# Fitting a nanobody to holo-[acyl-carrier-protein] synthase

This site on holo-[acyl-carrier-protein] synthase from Bacillaceae posed a mixed chemical problem. Carboxylates lay among nonpolar side chains on a surface of helix, strand and loop, so a binder had to cover greasy patches without leaving buried polar groups unpaired.

Target sequence: MIKGIGVDIIELKRIEKIIQRKPRFLNRILSDAEMTLYNQLPSSKRKIEFLAGRFAAKEAYSKAEGTGIGVHHSFQSIEILRGASGQPLIYREGKLKENVHLSISHSEAYAIAQVVIEHSLQ

Starting nanobody (VHH): EVQLLESGGGEVQPGGSLRLSCAASGFTLSDYAMHWYRQAPGKQREWVSTIYVEGIIIYAESVKGRFTISRDNAKNTLYLQMSSLRAEDTAVYYCARLSTSRPGGKVWGQGTLVTVKP

The two are predicted to dock like this:
Amino acid sequence: MIKGIGVDIIELKRIEKIIQRKPRFLNRILSDAEMTLYNQLPSSKRKIEFLAGRFAAKEAYSKAEGTGIGVHHSFQSIEILRGASGQPLIYREGKLKENVHLSISHSEAYAIAQVVIEHSLQ
Amino acid sequence: EVQLLESGGGEVQPGGSLRLSCAASGFTLSDYAMHWYRQAPGKQREWVSTIYVEGIIIYAESVKGRFTISRDNAKNTLYLQMSSLRAEDTAVYYCARLSTSRPGGKVWGQGTLVTVKP
Repeated sequence: MIKGIGVDIIELKRIEKIIQRKPRFLNRILSDAEMTLYNQLPSSKRKIEFLAGRFAAKEAYSKAEGTGIGVHHSFQSIEILRGASGQPLIYREGKLKENVHLSISHSEAYAIAQVVIEHSLQ
Repeated sequence: EVQLLESGGGEVQPGGSLRLSCAASGFTLSDYAMHWYRQAPGKQREWVSTIYVEGIIIYAESVKGRFTISRDNAKNTLYLQMSSLRAEDTAVYYCARLSTSRPGGKVWGQGTLVTVKP
């Protein structure tokens, strides 16, 4: 059964402005592996969408779990990577969260992420 | 106690190959994402590669196509197969796992030195 739900929406222009003013923001949000994926993207537009989606996803996860986003290492400890089928997977503190489901979508102006946490099947 | 022990470093010619090993104890290696980092003299520690539980593997751009991360779950050991080595690959190589006792921290091994010399 569902343990928690979280959703977050973010303006792409807000992310773009933050990066311009505070380049270290990237390093606070993205892990090393996520940064490598970010840097491989072909355009600024795709990079902004990626970062906004990851930020929204990490915010949504924290809301679904019932924890606040506090310091930058909390963001880095939540990693969003794609599985073999392209599905988004959440790793927390180096461990795959099999009971966590993530969807990310974007428009020209916004990124939105939804997280559903199920009770552990253990 | 969680421990990581790297080995397999040494001196090698440009274009050569080495395989690094990282023996894990105190935890089941296959339950965690495992990382390789390196630190060249006078530089900050830099990420090299990560292998995730579900088989996702990601490499730093500088090593993609030349390095292969893998693990042997029966031996509880992480590997880094390095080929086409270059002078800029000279560094102390560390394996790492994310710490469970300090948010954002990592558990590190002691490192193994790789020197690429003509």

All structures were computer models, and effects on binding were predicted from them rather than measured. Numbering ran sequentially along each chain, not by an antibody scheme.

At the start, the binder's framework residues Y37, W47 and E61, with I58 of CDR2, met the target helix bearing D32, T36 and Q40. CDR2 also covered the target's strands, while CDR1 and CDR3 reached its loop at E93 and G94. Each candidate was made from the best design so far, its parent.

## Y52I

Y52I scored far below the parent. In CDR2, Y52 had packed against target A33, E79, L81 and Y91 and hydrogen-bonded to E79. The candidate had no reliable pose, probably because isoleucine supplied neither the broad ring nor the hydroxyl.

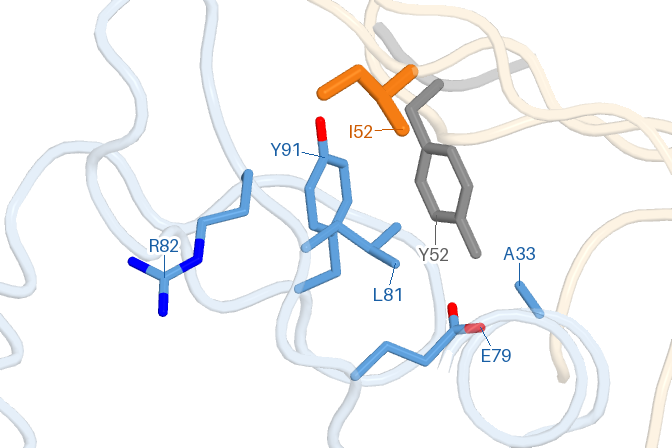
Y52I, with the old side chain gray, the new one orange, and target A33, E79, L81 and Y91 blue. In every panel, a dashed line is a polar contact in that particular model; the description keeps to bonds found in a majority of the models.

## Y52F/G104M

Y52F/G104M ranked much lower than the parent and could not be placed with confidence. Phenylalanine kept the ring but lacked the hydroxyl that bonded to target E79. That loss may have mattered, but methionine also added bulk to CDR3, where G104 had only grazed target H73.

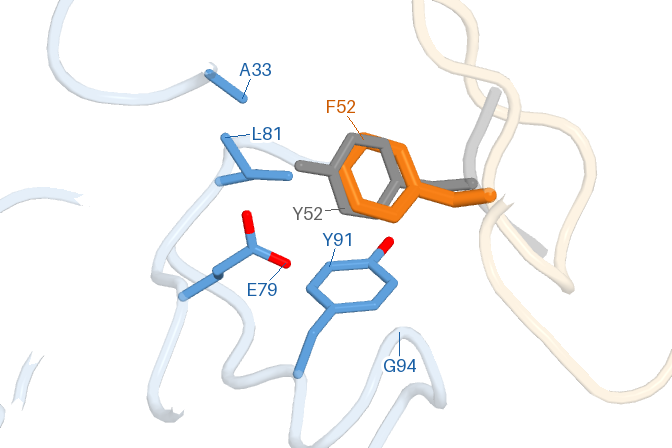
Y52F beside target E79, L81 and Y91.

## L98E

L98E was predicted to bind far worse, and gave no dependable pose. L98 in CDR3 had rested against target E93, so the substitution probably brought two repelling carboxylates together.

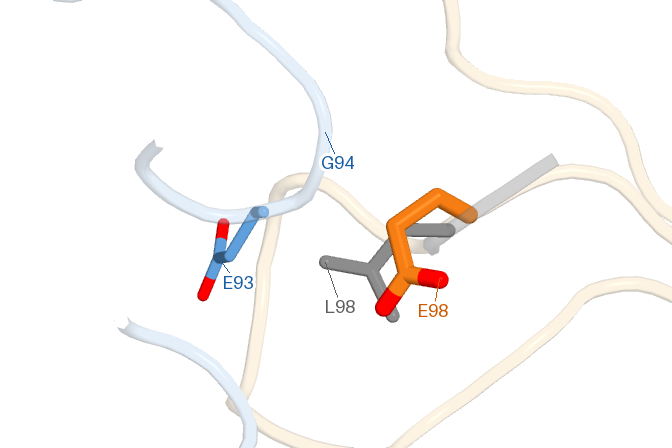
L98E beside target E93 and G94.

## D31E/L98Y/G105T

D31E/L98Y/G105T scored above the parent and replaced it. Y98 kept leucine's contact with target E93 and also reached S77. In CDR1, E31 only brushed target K95, much as aspartate had, and binder position 105 made no lasting contact before or after.

Tyrosine plausibly suited this polar patch by offering more surface without a charge, though its contribution was not isolated. The gain came despite losing the backbone hydrogen bond from binder A33 to target G94 and the packing of binder I58 against target L37.

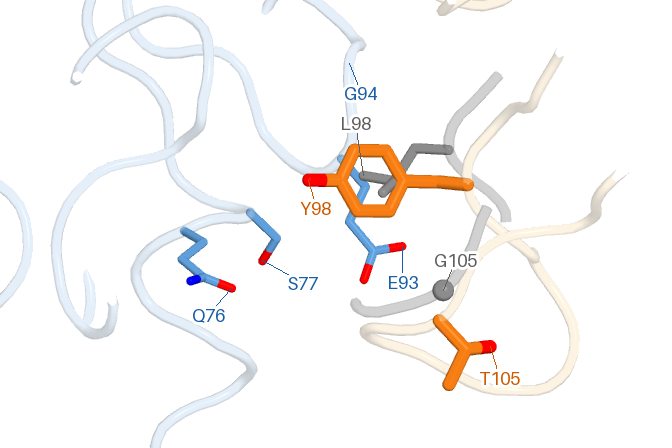
L98Y and G105T with target Q76, S77, E93 and G94.

## W47Y/Y52K

W47Y/Y52K was far inferior to the new parent by the score. Framework W47 had covered target D32, A33 and T36, and tyrosine offered a smaller ring. Lysine at 52 might in principle have paired with target E79, but no convincing pose emerged.

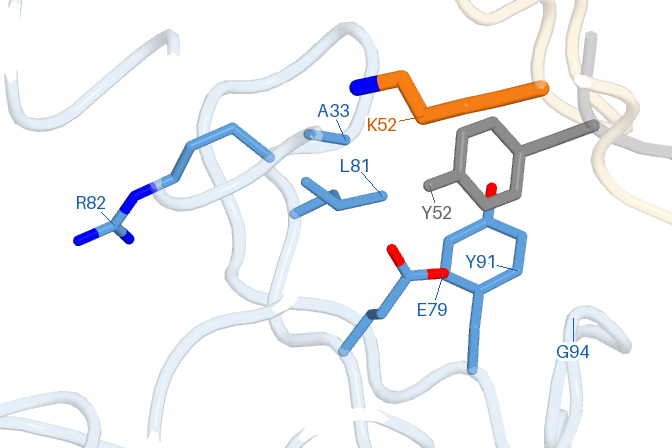
Y52K among target A33, E79, L81 and Y91.

## Y98R/G104Y

Y98R/G104Y was predicted to destabilize the complex greatly. Where Y98 had packed against target S77 and E93, arginine merely skimmed the surface, forming no salt bridge. The parent's G104 backbone had hydrogen-bonded to target E93, whereas Y104 bonded to the backbone of target H72. New packing elsewhere, on target D32 and K95, apparently did not compensate.

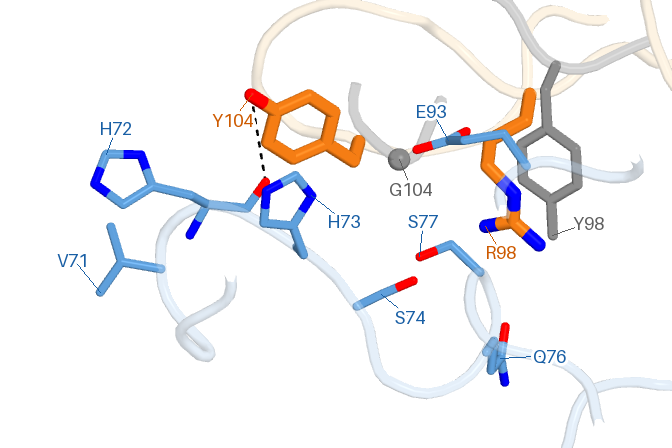
Y98R and G104Y with target H72, S77 and E93.

## E31D/W47G/S99N

E31D/W47G/S99N ranked far lower than the parent. Glycine gave up all of W47's packing on the target helix, while binder positions 31 and 99 stayed in marginal contact with target K95 and E93, respectively. Removal of the indole was therefore the likeliest cause.

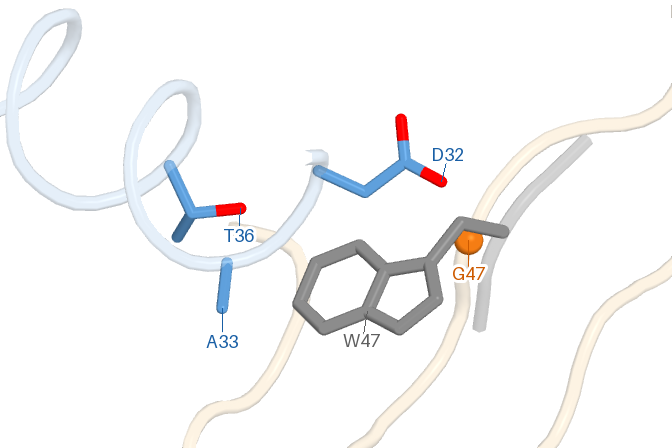
W47G opposite target D32, A33 and T36.

## Y52N/E54L

With Y52N/E54L, the candidate scored far below the parent and had no trustworthy pose. Asparagine could donate a hydrogen bond, but was probably too short to span target E79, L81 and Y91 as tyrosine had. Binder E54 had scarcely met target Y91, and leucine's effect there remained unclear.

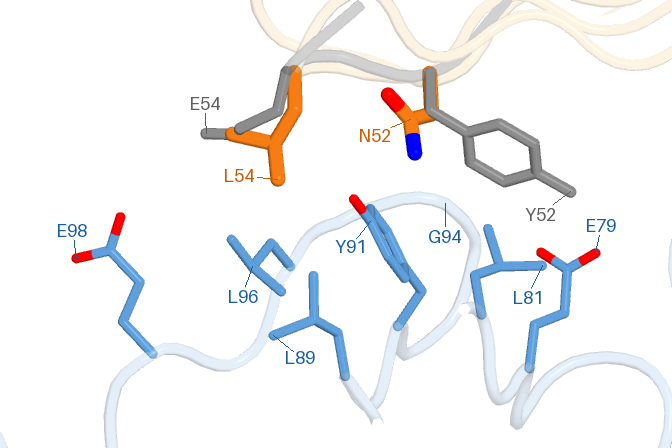
Y52N and E54L laid onto the parent's pose, near target E79, L81, Y91 and L96.

## E31S/Y52V/G104L

Predicted binding was much worse for E31S/Y52V/G104L, whose placement was uncertain. Valine removed the ring and hydroxyl that had engaged target E79, and leucine may have constrained the backbone at 104, which had bonded to target E93. E31 had little contact to lose.

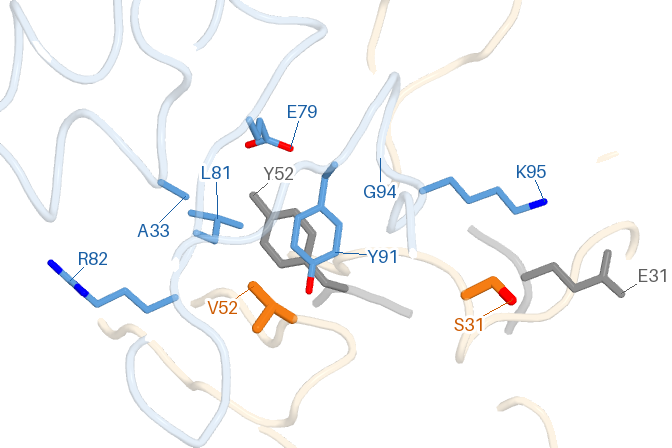
Y52V and E31S with target E79, L81, Y91 and K95.

## W47K/Y98H

W47K/Y98H was greatly inferior by the score. The binder shifted: K47 made a salt bridge with target D32, and H98 left tyrosine's site at target S77 and E93 to hydrogen-bond to E79. CDR1 gained bonds to target G94 and K95, but binder Y37 and E61 lost theirs to target D32 and Q40. The new polar pairs seemingly could not replace the original fit against the helix.

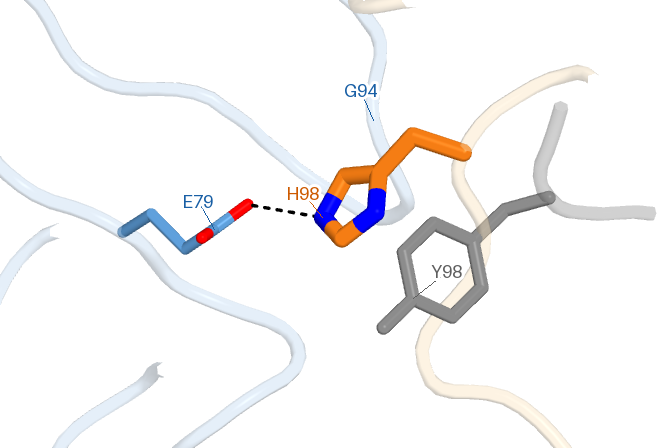
Y98H near target E79 and G94, with the parent laid onto the new pose.

## E31Y/Y52K/E54F

E31Y/Y52K/E54F ranked much lower, without a well-defined pose. Rings at two peripheral positions did not offset the changes as a whole, and flexible lysine was probably a poor substitute for the flat Y52 against target L81 and Y91.

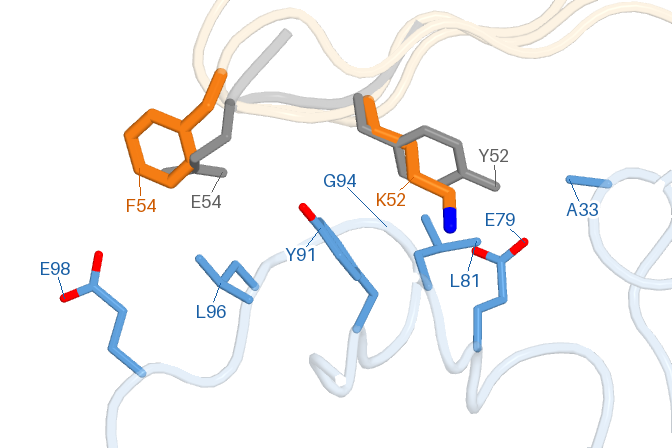
Y52K and E54F laid onto the parent's pose, near target E79, Y91 and L96.

## W47R/E54L/Y98T

A large destabilization was predicted for W47R/E54L/Y98T. It removed the rings that had covered the target helix and target S77 and E93. Lost packing was a reasonable explanation, but the pose was too uncertain to show what the replacements did.

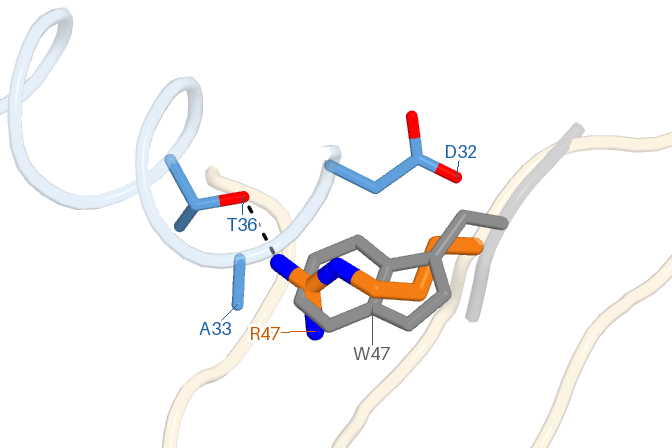
W47R beside target D32, A33 and T36.

## Y52G/Y98D/G104L

Y52G/Y98D/G104L scored far below the parent and yielded no credible pose. It removed both tyrosines, introduced an acid where Y98 had met target E93, and replaced the glycine bonded to that same glutamate. Any of these could have contributed.

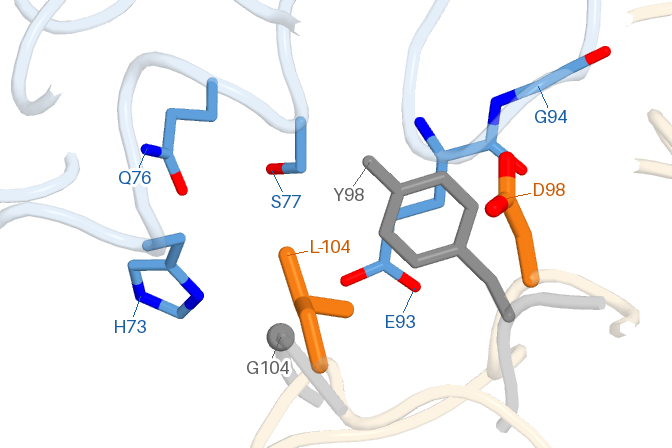
Y98D and G104L laid onto the parent's pose, near target H73, S77 and E93.

## W47K/Y52K/P103H

W47K/Y52K/P103H was predicted to bind much worse, and its position on the target was unresolved. Lysines complemented target D32 and E79 in charge, but presumably could not reproduce the aromatic packing. Binder P103 had made only glancing contact with target E93.

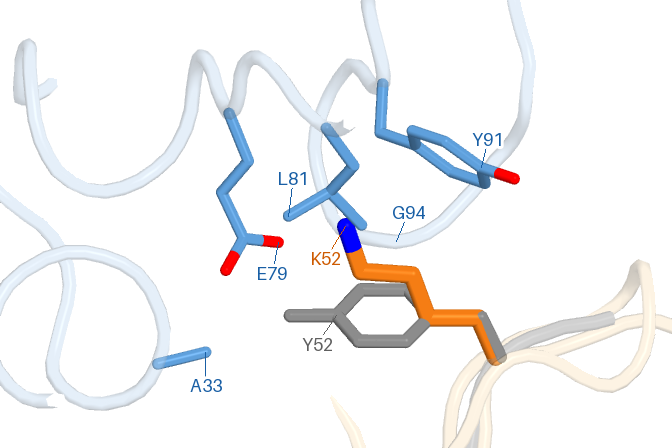
Y52K laid onto the parent's pose, near target E79, L81 and Y91.

## Y52E/V53I/G104E

Y52E/V53I/G104E ranked far lower, with no reliable placement. Y52 and G104 had hydrogen-bonded to target E79 and E93, respectively, so glutamates probably turned both attractions into repulsions. V53I enlarged a side chain that had only grazed target G94.

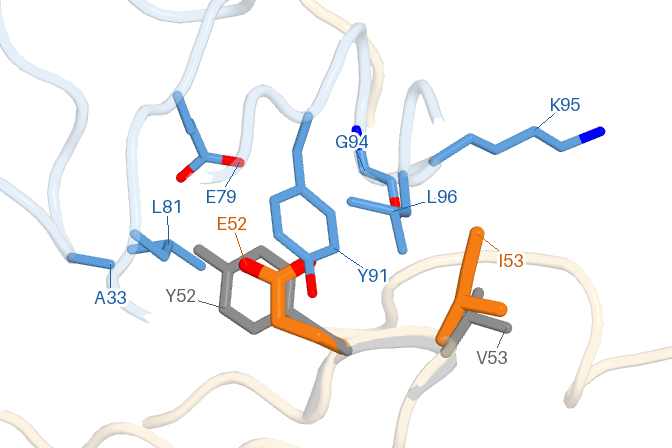
Y52E and V53I laid onto the parent's pose, near target E79, Y91 and G94.

## V53S

V53S was predicted to stabilize the complex and was carried forward. Valine had brushed target G94, and serine lay just as lightly against target Y91 and L96, so the local contacts did not explain the gain.

Elsewhere, binder E31 formed a salt bridge with target K95, binder A33 regained its backbone bond to target G94, and binder I58 again met target L37. The smaller, polar residue may have let the neighboring loops settle closer.

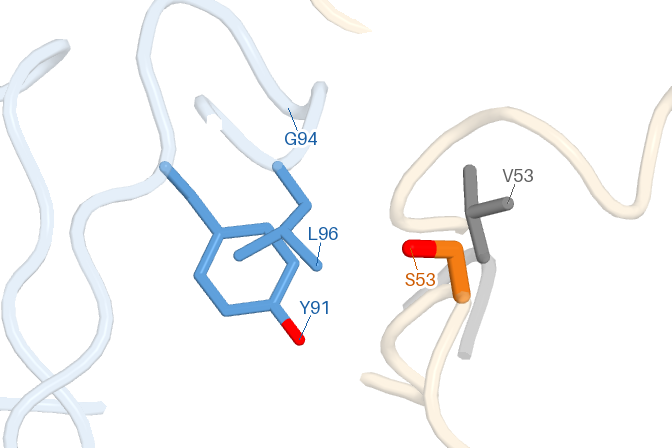
V53S beside target Y91, G94 and L96.

## Y32W/E54A

Y32W/E54A scored above the parent, and both substitutions were kept. In CDR1, Y32 had packed against target K95, and the larger tryptophan covered G94 as well. Binder E54 had leaned on target L96 but sat near the like charge of target E98. Alanine removed that charge, and its backbone hydrogen-bonded to target Y91, as did both the backbone and side chain of binder S53. Broader packing, relieved repulsion and the new bonds could all have helped, but neither substitution was tested alone.

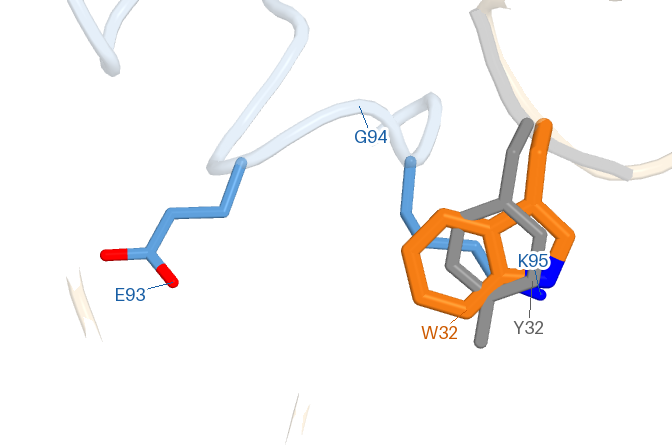
Y32W beside target E93, G94 and K95.

## What the target asked of a binder

The best design carried D31E/Y32W/V53S/E54A/L98Y/G105T. It ranked far higher than the start, with a confidently predicted interface.

Final sequence: EVQLLESGGGEVQPGGSLRLSCAASGFTLSEWAMHWYRQAPGKQREWVSTIYSAGIIIYAESVKGRFTISRDNAKNTLYLQMSSLRAEDTAVYYCARYSTSRPGTKVWGQGTLVTVKP

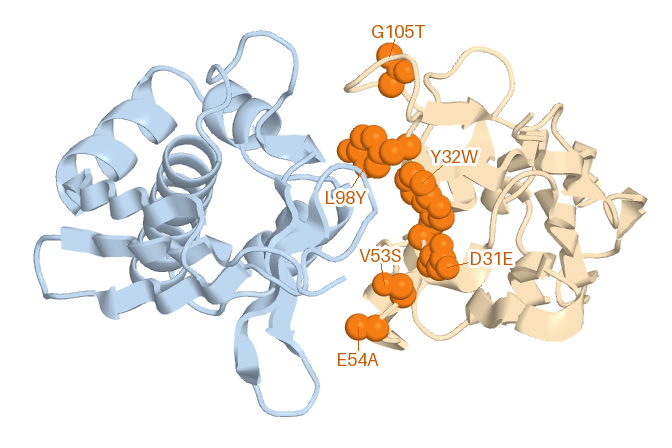
The final complex, with the target pale blue, the binder pale orange, and side chains that differed from the start as orange spheres.

The predictions favored an aromatic core on the binder: W47 on the target helix, Y52 across the strands with a hydrogen bond to target E79, and Y98 against target S77 and E93. Single substitutions showed that positions 52 and 98 were sensitive, whereas the case for W47, and for glycine at 104, rested on combined changes. Binder Y37, E61, A33, I56 and I58 supplied further hydrogen bonds and packing, but were never varied.

Around that core, the models preferred small residues at binder positions 53 and 54, bonded to target Y91, with W32 over target G94 and K95 and binder E31 paired with that lysine. They argued against placing acids near target E79, E93 or E98, adding bulk at binder position 104, and trading the core rings for small or charged side chains, even where a positive charge looked complementary.